Design review of a nanobody against a Streptosporangiales secreted protein

The starting design is a 124-residue nanobody that sits against loops and a neighbouring strand of a secreted protein from Streptosporangiales, possibly one domain of it.

Target sequence: MTPLRTATGLALAAVLVSIAPSAAQAAAGPADTTAAKTTQWGPTYSPGRKAKALGSLTASDEDHEDIPAAGTVRISGRLHDLTRKGTACGWAVFRVTYRTPDGNLPFRHRSVSTCSYGTSKPFAFAYHDVYEVELKVCAEPKAAKPSLTCLYAGTWKVLYVSS

Starting nanobody: QVQLQESGGGLVQAGGSLRLSCTTSGFTSYTKRLSWFRQAPGEEREFVGAIRWKSGSTDYADSVKGRFTISRDNAKNTFYLQMNSLKTEDTAVYYCAKITRLYGSPYVSIIRYWGQGTQVTVSS

Modelled complex:
Amino acid sequence: MTPLRTATGLALAAVLVSIAPSAAQAAAGPADTTAAKTTQWGPTYSPGRKAKALGSLTASDEDHEDIPAAGTVRISGRLHDLTRKGTACGWAVFRVTYRTPDGNLPFRHRSVSTCSYGTSKPFAFAYHDVYEVELKVCAEPKAAKPSLTCLYAGTWKVLYVSS
Amino acid sequence: QVQLQESGGGLVQAGGSLRLSCTTSGFTSYTKRLSWFRQAPGEEREFVGAIRWKSGSTDYADSVKGRFTISRDNAKNTFYLQMNSLKTEDTAVYYCAKITRLYGSPYVSIIRYWGQGTQVTVSS
Repeated sequence: MTPLRTATGLALAAVLVSIAPSAAQAAAGPADTTAAKTTQWGPTYSPGRKAKALGSLTASDEDHEDIPAAGTVRISGRLHDLTRKGTACGWAVFRVTYRTPDGNLPFRHRSVSTCSYGTSKPFAFAYHDVYEVELKVCAEPKAAKPSLTCLYAGTWKVLYVSS
Repeated sequence: QVQLQESGGGLVQAGGSLRLSCTTSGFTSYTKRLSWFRQAPGEEREFVGAIRWKSGSTDYADSVKGRFTISRDNAKNTFYLQMNSLKTEDTAVYYCAKITRLYGSPYVSIIRYWGQGTQVTVSS
């Protein structure tokens, strides 16, 4: 079961009291506590430029603790299979390192694939308590899962590190 | 050096309450989060809850939410674990902790500072 985060919206009765503007309260700079930091990443290519991925990453609610994490990271983008006549599929594999309350930094994989040349596959997902996000792009024969080579070999591109 | 010392443990009947204290020293401007952990015999230490130095905000493990409350007294360099509605499952050695990372390393290294622990025993 995926827990749903409910946004509580309250209809606010607009009591328009004519108030002289107080100069100090214009410092409603809580935007940094809820403001997202968005970066564009990619394009990132597989070896041989047989696939590419590009997109954006939004990190919000960074806590700047001793082991820092973003409260939420949203990753979105598109994956392209660049093999015109091959049987290969493009893969984007994300390695997401998250912070646990006990101060550990485990990771998990999230993958997206497409075998359709000439179009792109959109993706969007989010994670909580994120320390780091990394990306690997591969081109491999059609399969249910990325290969061990795609998952573990080669160099990962860092998309985000909390600070 | 960071030093942590717990006190206030003891024997309490199920349904009862107990307050633990953690006195801290050697903390400076870099201290942002202080935590409570517990360890039952034969188990790994588990997270109980934490408080953030500046904001006073808290978070808790699901097993203790609504029953345990963390607070601090900045003047005494002390933070507290108020435990209400205690269950026999809460029997453990309770530790206060500071968890941080080592700066300057090419990769992250986690450093944990622990107190000596205080025993809490909840009888049925």

Numbering runs sequentially along each chain. The binder's Lys32 and Arg33 in CDR1, Arg52 in CDR2 and Lys98 in CDR3 face an acidic target loop carrying Glu65 and Asp66. Framework Phe37 and Phe47 rest against a second target loop, Pro101 to Leu105, while CDR3 spans both loops and reaches target Tyr131. All structures and outcomes here are computed predictions about the interface, not measurements.

The first variant changes aspartate 59 to glutamate, valine 108 to tryptophan and isoleucine 110 to leucine. Asp59 in CDR2 has no steady partner; in CDR3, Val108 touches target Leu105, and Ile110 touches target Ile67, Asn104 and Leu105. Against the start, this variant wins on predicted affinity and becomes the current lead. Trp108 spans target Leu105 and Tyr131, Leu110 loses target Leu105, and Glu59 grazes target Pro101. The broad indole ring may bury more surface, though its share of the gain is not isolated.

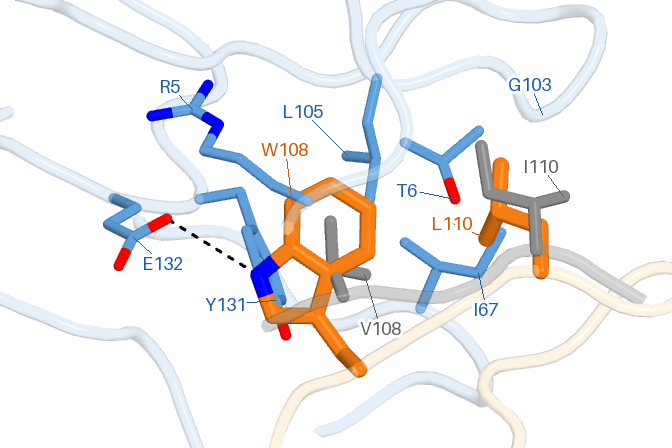
Isoleucine 110 to leucine and valine 108 to tryptophan, with old side chains gray, new ones orange and target residues, including Ile67, Leu105 and Tyr131, blue. Throughout, dashed lines are the polar contacts of just the one model drawn; the text counts only contacts that most of the models share.

The next variant changes lysine 32 to asparagine and tyrosine 107 to isoleucine. Lys32 lies against target Glu65 and Asp66, while Tyr107 has no lasting contact. The model says these mutations greatly weaken the interface, so they are dropped. No reliable pose emerges, but short, neutral asparagine plausibly suits the acidic loop less than lysine does.

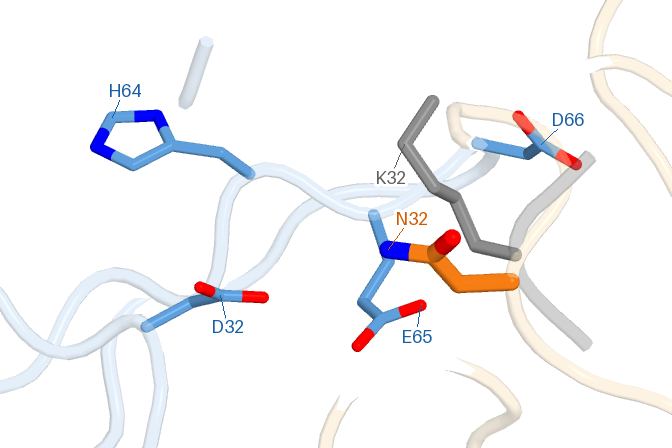
Lysine 32 to asparagine, beside target His64, Glu65 and Asp66.

Another variant combines arginine 33 to tyrosine, arginine 52 to asparagine and threonine 100 to valine. Arg33 hydrogen-bonds to target Asp66 and Pro101, Arg52 forms salt bridges with target Asp63 and Glu65, and Thr100 bonds to the backbone of target Asp66. With these mutations, the binder likely ranks far below the current lead, which stays. It cannot be placed confidently, perhaps because so much charge and hydrogen bonding is removed at once.

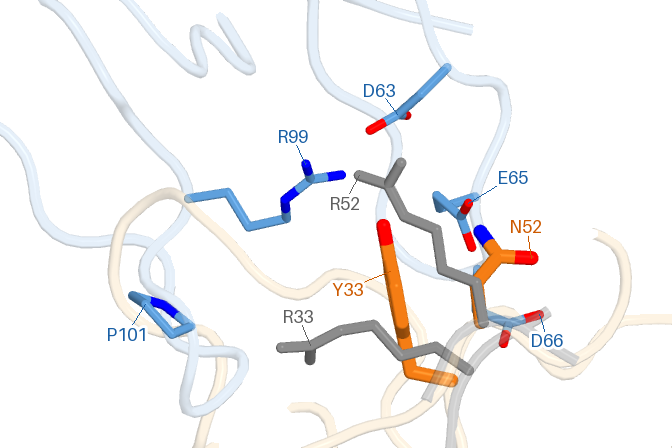
Arginine 33 to tyrosine and arginine 52 to asparagine, overlaid on the earlier pose near target Asp63, Glu65, Asp66 and Pro101.

Glutamate 59 to aspartate, threonine 100 to valine and arginine 112 to serine come next. Glu59 grazes target Pro101, Thr100 bonds to target Asp66, and Arg112 in CDR3 hydrogen-bonds to target Asn104. This variant is predicted to bind far more weakly than the current lead and is set aside. Its pose is uncertain. Valine lacks threonine's hydroxyl and serine lacks arginine's reach, so bonds to both target loops may be lost.

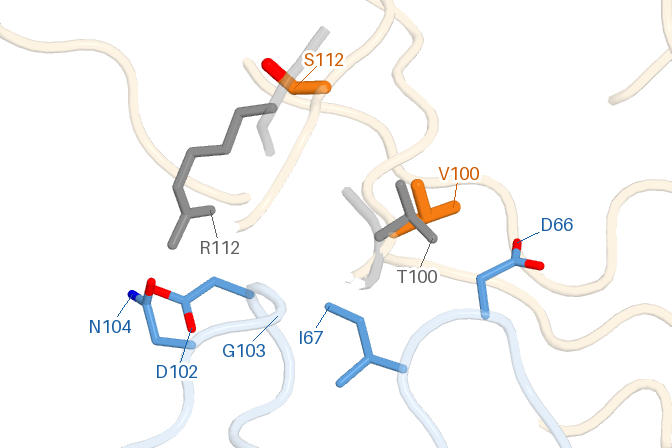
Threonine 100 to valine and arginine 112 to serine, near target Asp66 and Asn104.

The following variant changes arginine 101 to isoleucine and leucine 110 back to isoleucine. The binder's Arg101 touches target Pro68 and hydrogen-bonds to target Tyr131; Leu110 touches target Ile67 and Asn104. It is probably the stronger binder and becomes the current lead. Ile101 nestles against target Ile67 and Tyr131 and bonds backbone to backbone with target Asp66, while Ile110 regains target Leu105. Nearby, the binder's Tyr103 meets target Pro68, and Arg112 bonds to the backbone of target Gly103. Branched hydrophobic side chains seem to fit this nonpolar patch, though either mutation could be responsible.

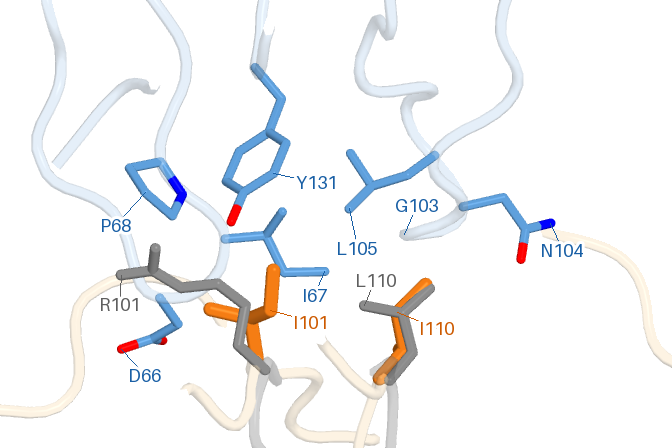
Arginine 101 to isoleucine and leucine 110 to isoleucine, among target Asp66, Ile67, Leu105 and Tyr131.

Arginine 52 to histidine is then paired with isoleucine 101 to tyrosine. Arg52 forms a salt bridge with target Glu65, and Ile101 sits against target Ile67 and Tyr131. The pair is expected to bind far worse than the current lead and is not kept. There is no dependable pose. Histidine is mostly neutral, and a rigid tyrosine ring may crowd the space that isoleucine fills.

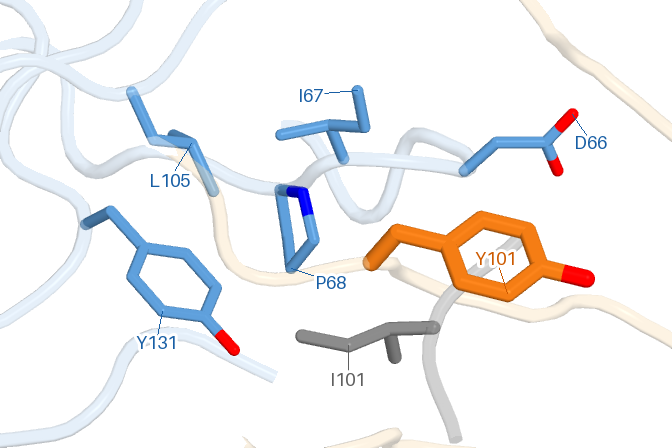
Isoleucine 101 to tyrosine, near target Ile67, Pro68 and Tyr131.

The next mutations are arginine 52 to lysine and lysine 98 to glutamate. The old residues form salt bridges with target Glu65 and Asp66, respectively. This variant loses heavily on predicted affinity, and the current lead stands. The model finds no convincing placement. Repulsion between Glu98 and target Asp66 is a likely cause, although lysine at 52 may also contribute despite keeping the charge.

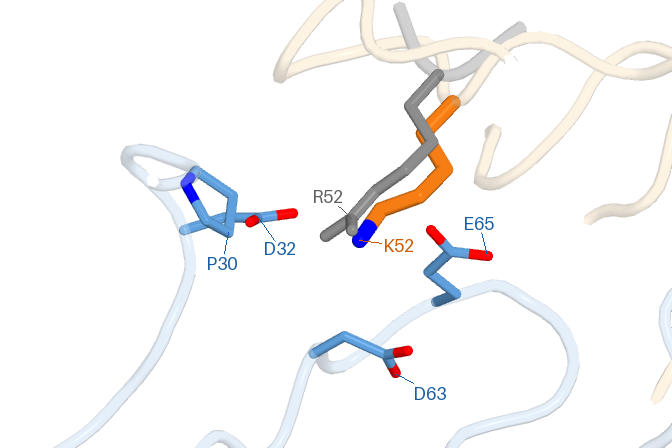
Arginine 52 to lysine, overlaid on the earlier pose near target Asp63 and Glu65.

A further variant changes lysine 32 to arginine and isoleucine 99 to tyrosine. Lys32 bonds to the backbone of target His64 and touches target Glu65, while Ile99 rests on target Gly103. The model says this sharply weakens the interface, so neither mutation is kept. With the pose unresolved, one can only suspect that the bulkier groups fit poorly so near the target's backbone.

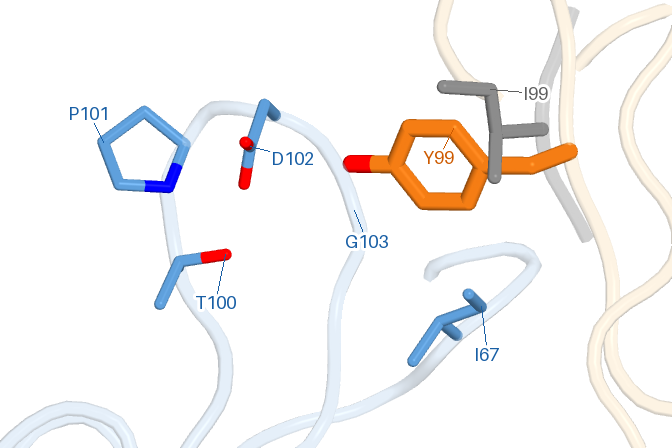
Isoleucine 99 to tyrosine, beside target Ile67, Asp102 and Gly103.

Lysine 32 to histidine comes with arginine 112 to tyrosine. Lys32 contacts target His64 and Glu65; Arg112 hydrogen-bonds to target Asn104 and the backbone of target Asp102 and Gly103. With both mutations, the binder likely ranks far below the current lead, which is retained. No trustworthy complex results. Neither ring readily mimics a long, flexible, charged hydrogen-bond donor, which may explain the loss.

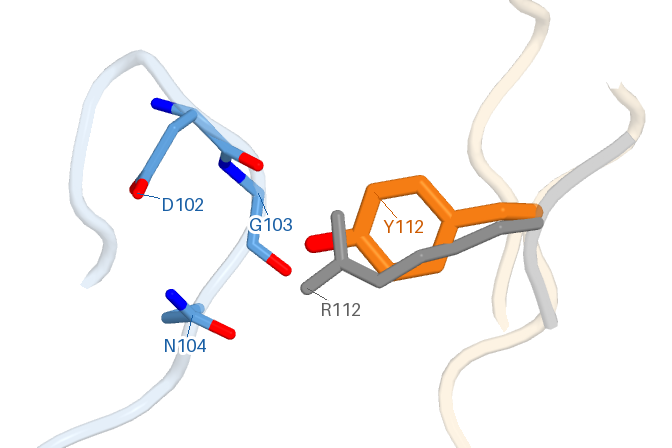
Arginine 112 to tyrosine, overlaid on the earlier pose beside target Asp102, Gly103 and Asn104.

Within CDR3, the next variant changes isoleucine 101 to valine and tyrosine 103 to arginine. Ile101 contacts target Asp66, Ile67 and Tyr131, and Tyr103 leans on target Pro68 and Tyr131. The variant is predicted to bind more tightly and becomes the current lead. Val101 keeps the hydrophobic contacts without the backbone bond, and Ile110 loses target Ile67. Arg103 lies along target Tyr131, hydrogen-bonding to it and to the backbone of target Ser162. These bonds may outweigh the losses, though the two mutations are not tested apart.

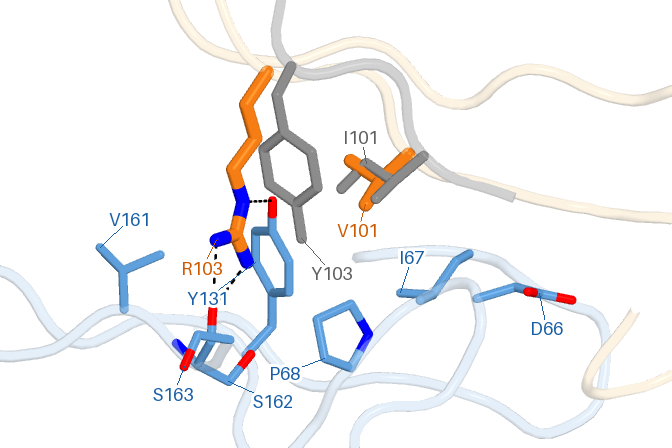
Isoleucine 101 to valine and tyrosine 103 to arginine, near target Ile67, Tyr131 and Ser162.

Threonine 100 to asparagine and isoleucine 110 to tyrosine follow. Thr100 now only brushes target Asp66 and Ile67, while Ile110 touches target Asn104 and Leu105. Versus the current lead, this is probably a much weaker binder, and it is discarded. Its placement is unclear; tyrosine may be too large at 110, or asparagine may disturb the shape of CDR3.

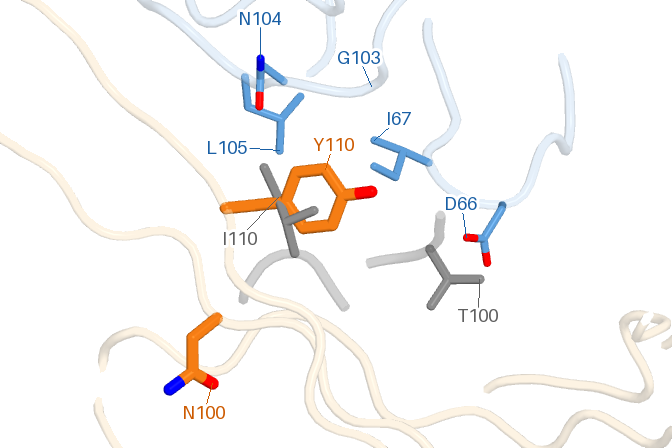
Isoleucine 110 to tyrosine and threonine 100 to asparagine, near target Asp66, Ile67, Asn104 and Leu105.

Another variant carries arginine 33 to leucine, threonine 100 to arginine and valine 101 to lysine. Arg33 links target Glu65, Asp66 and Pro101, Thr100 skims the acidic loop, and Val101 touches target Ile67 and Tyr131. It is expected to bind far worse than the current lead and is dropped. No firm pose is found. Losing Arg33's link between the loops may matter, and charge at 101 is an incomplete explanation, since earlier designs dock with arginine there.

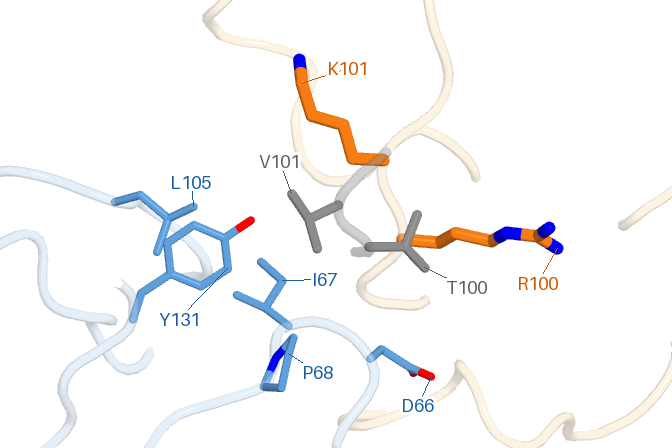
Valine 101 to lysine and threonine 100 to arginine, overlaid on the earlier pose near target Asp66, Ile67 and Tyr131.

Next come arginine 52 to tyrosine and arginine 103 to tryptophan. Arg52 pairs with target Glu65, and Arg103 bonds to target Tyr131 and Ser162. Against the current lead, the variant loses on predicted affinity and is not kept. Tyr52 still touches target Glu65 without a salt bridge, and Trp103 only grazes target Tyr131. A new hydrogen bond from Trp108 to target Glu132 apparently cannot offset the lost polar contacts.

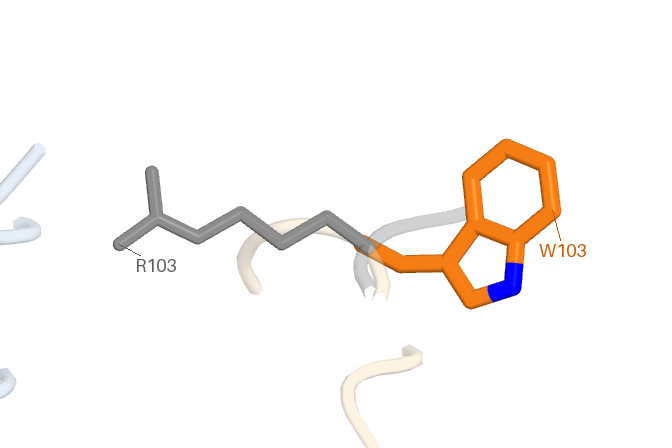
Arginine 103 to tryptophan, with the old binder overlaid on the new pose.

A further variant changes lysine 54 to serine, tryptophan 108 to valine and isoleucine 110 to valine. Lys54 in CDR2 has no steady partner, Trp108 covers target Leu105 and Tyr131, and Ile110 touches target Asn104 and Leu105. The model says the interface weakens greatly, so the current lead stays. Ser54 brushes target Glu65, Val108 keeps the same partners, and Val110 trades target Asn104 for Ile67. These contacts hardly explain so large a loss, though smaller side chains presumably bury less surface.

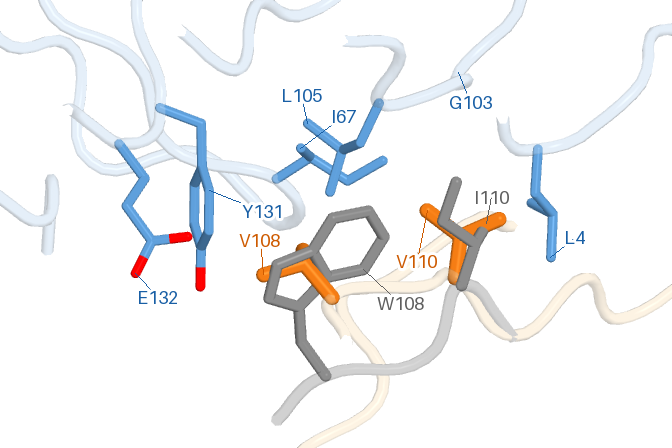
Tryptophan 108 to valine and isoleucine 110 to valine near target Ile67, Leu105 and Tyr131, with the old binder overlaid on the new pose.

Glutamate 59 to aspartate is then combined with isoleucine 110 to proline and arginine 112 to serine. Glu59 touches target Pro101, Ile110 touches target Asn104 and Leu105, and Arg112 bonds to target Gly103 and Asn104. With these mutations, the binder likely ranks far below the current lead, and they are dropped. No credible pose remains. All three shorten side chains facing the same target loop, and proline may also distort CDR3.

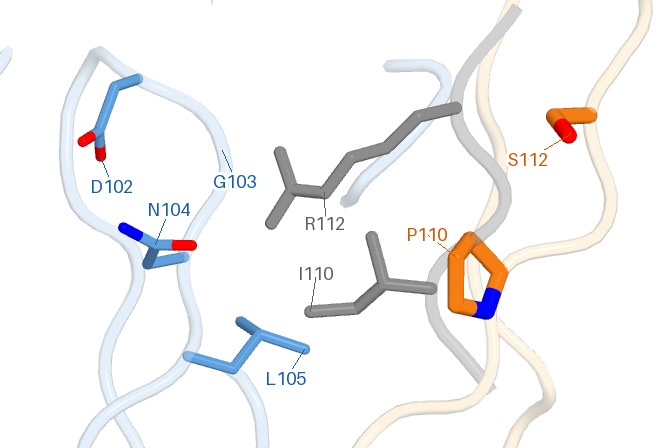
Isoleucine 110 to proline and arginine 112 to serine, beside target Gly103, Asn104 and Leu105.

The best design carries aspartate 59 to glutamate, arginine 101 to valine, tyrosine 103 to arginine and valine 108 to tryptophan, and is predicted to bind far better than the start.

Its sequence: QVQLQESGGGLVQAGGSLRLSCTTSGFTSYTKRLSWFRQAPGEEREFVGAIRWKSGSTEYADSVKGRFTISRDNAKNTFYLQMNSLKTEDTAVYYCAKITVLRGSPYWSIIRYWGQGTQVTVSS

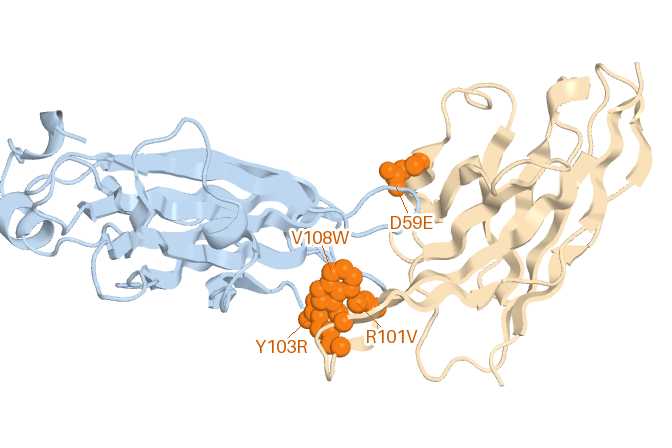
The whole final complex, with the target pale blue, the binder pale orange and side chains that differ from the start as orange spheres.

Against the target's acidic loop, the predictions favor a basic binder face of Lys32, Arg33, Arg52 and Lys98. Over target Ile67, Leu105 and Tyr131, they favor valine or isoleucine at binder position 101, tryptophan at 108 and isoleucine or perhaps leucine at 110. Arginines at 103 and 112 supply hydrogen bonds at the edges, while Phe37, Phe47, Glu59 and Ile99 cradle target Pro101 to Gly103. The predictions disfavor removing or reversing the positive charges, replacing Thr100, placing tyrosine at 99, 101 or 110, and shrinking 108 and 110 together. Because every variant combines mutations, each single-position preference remains an inference.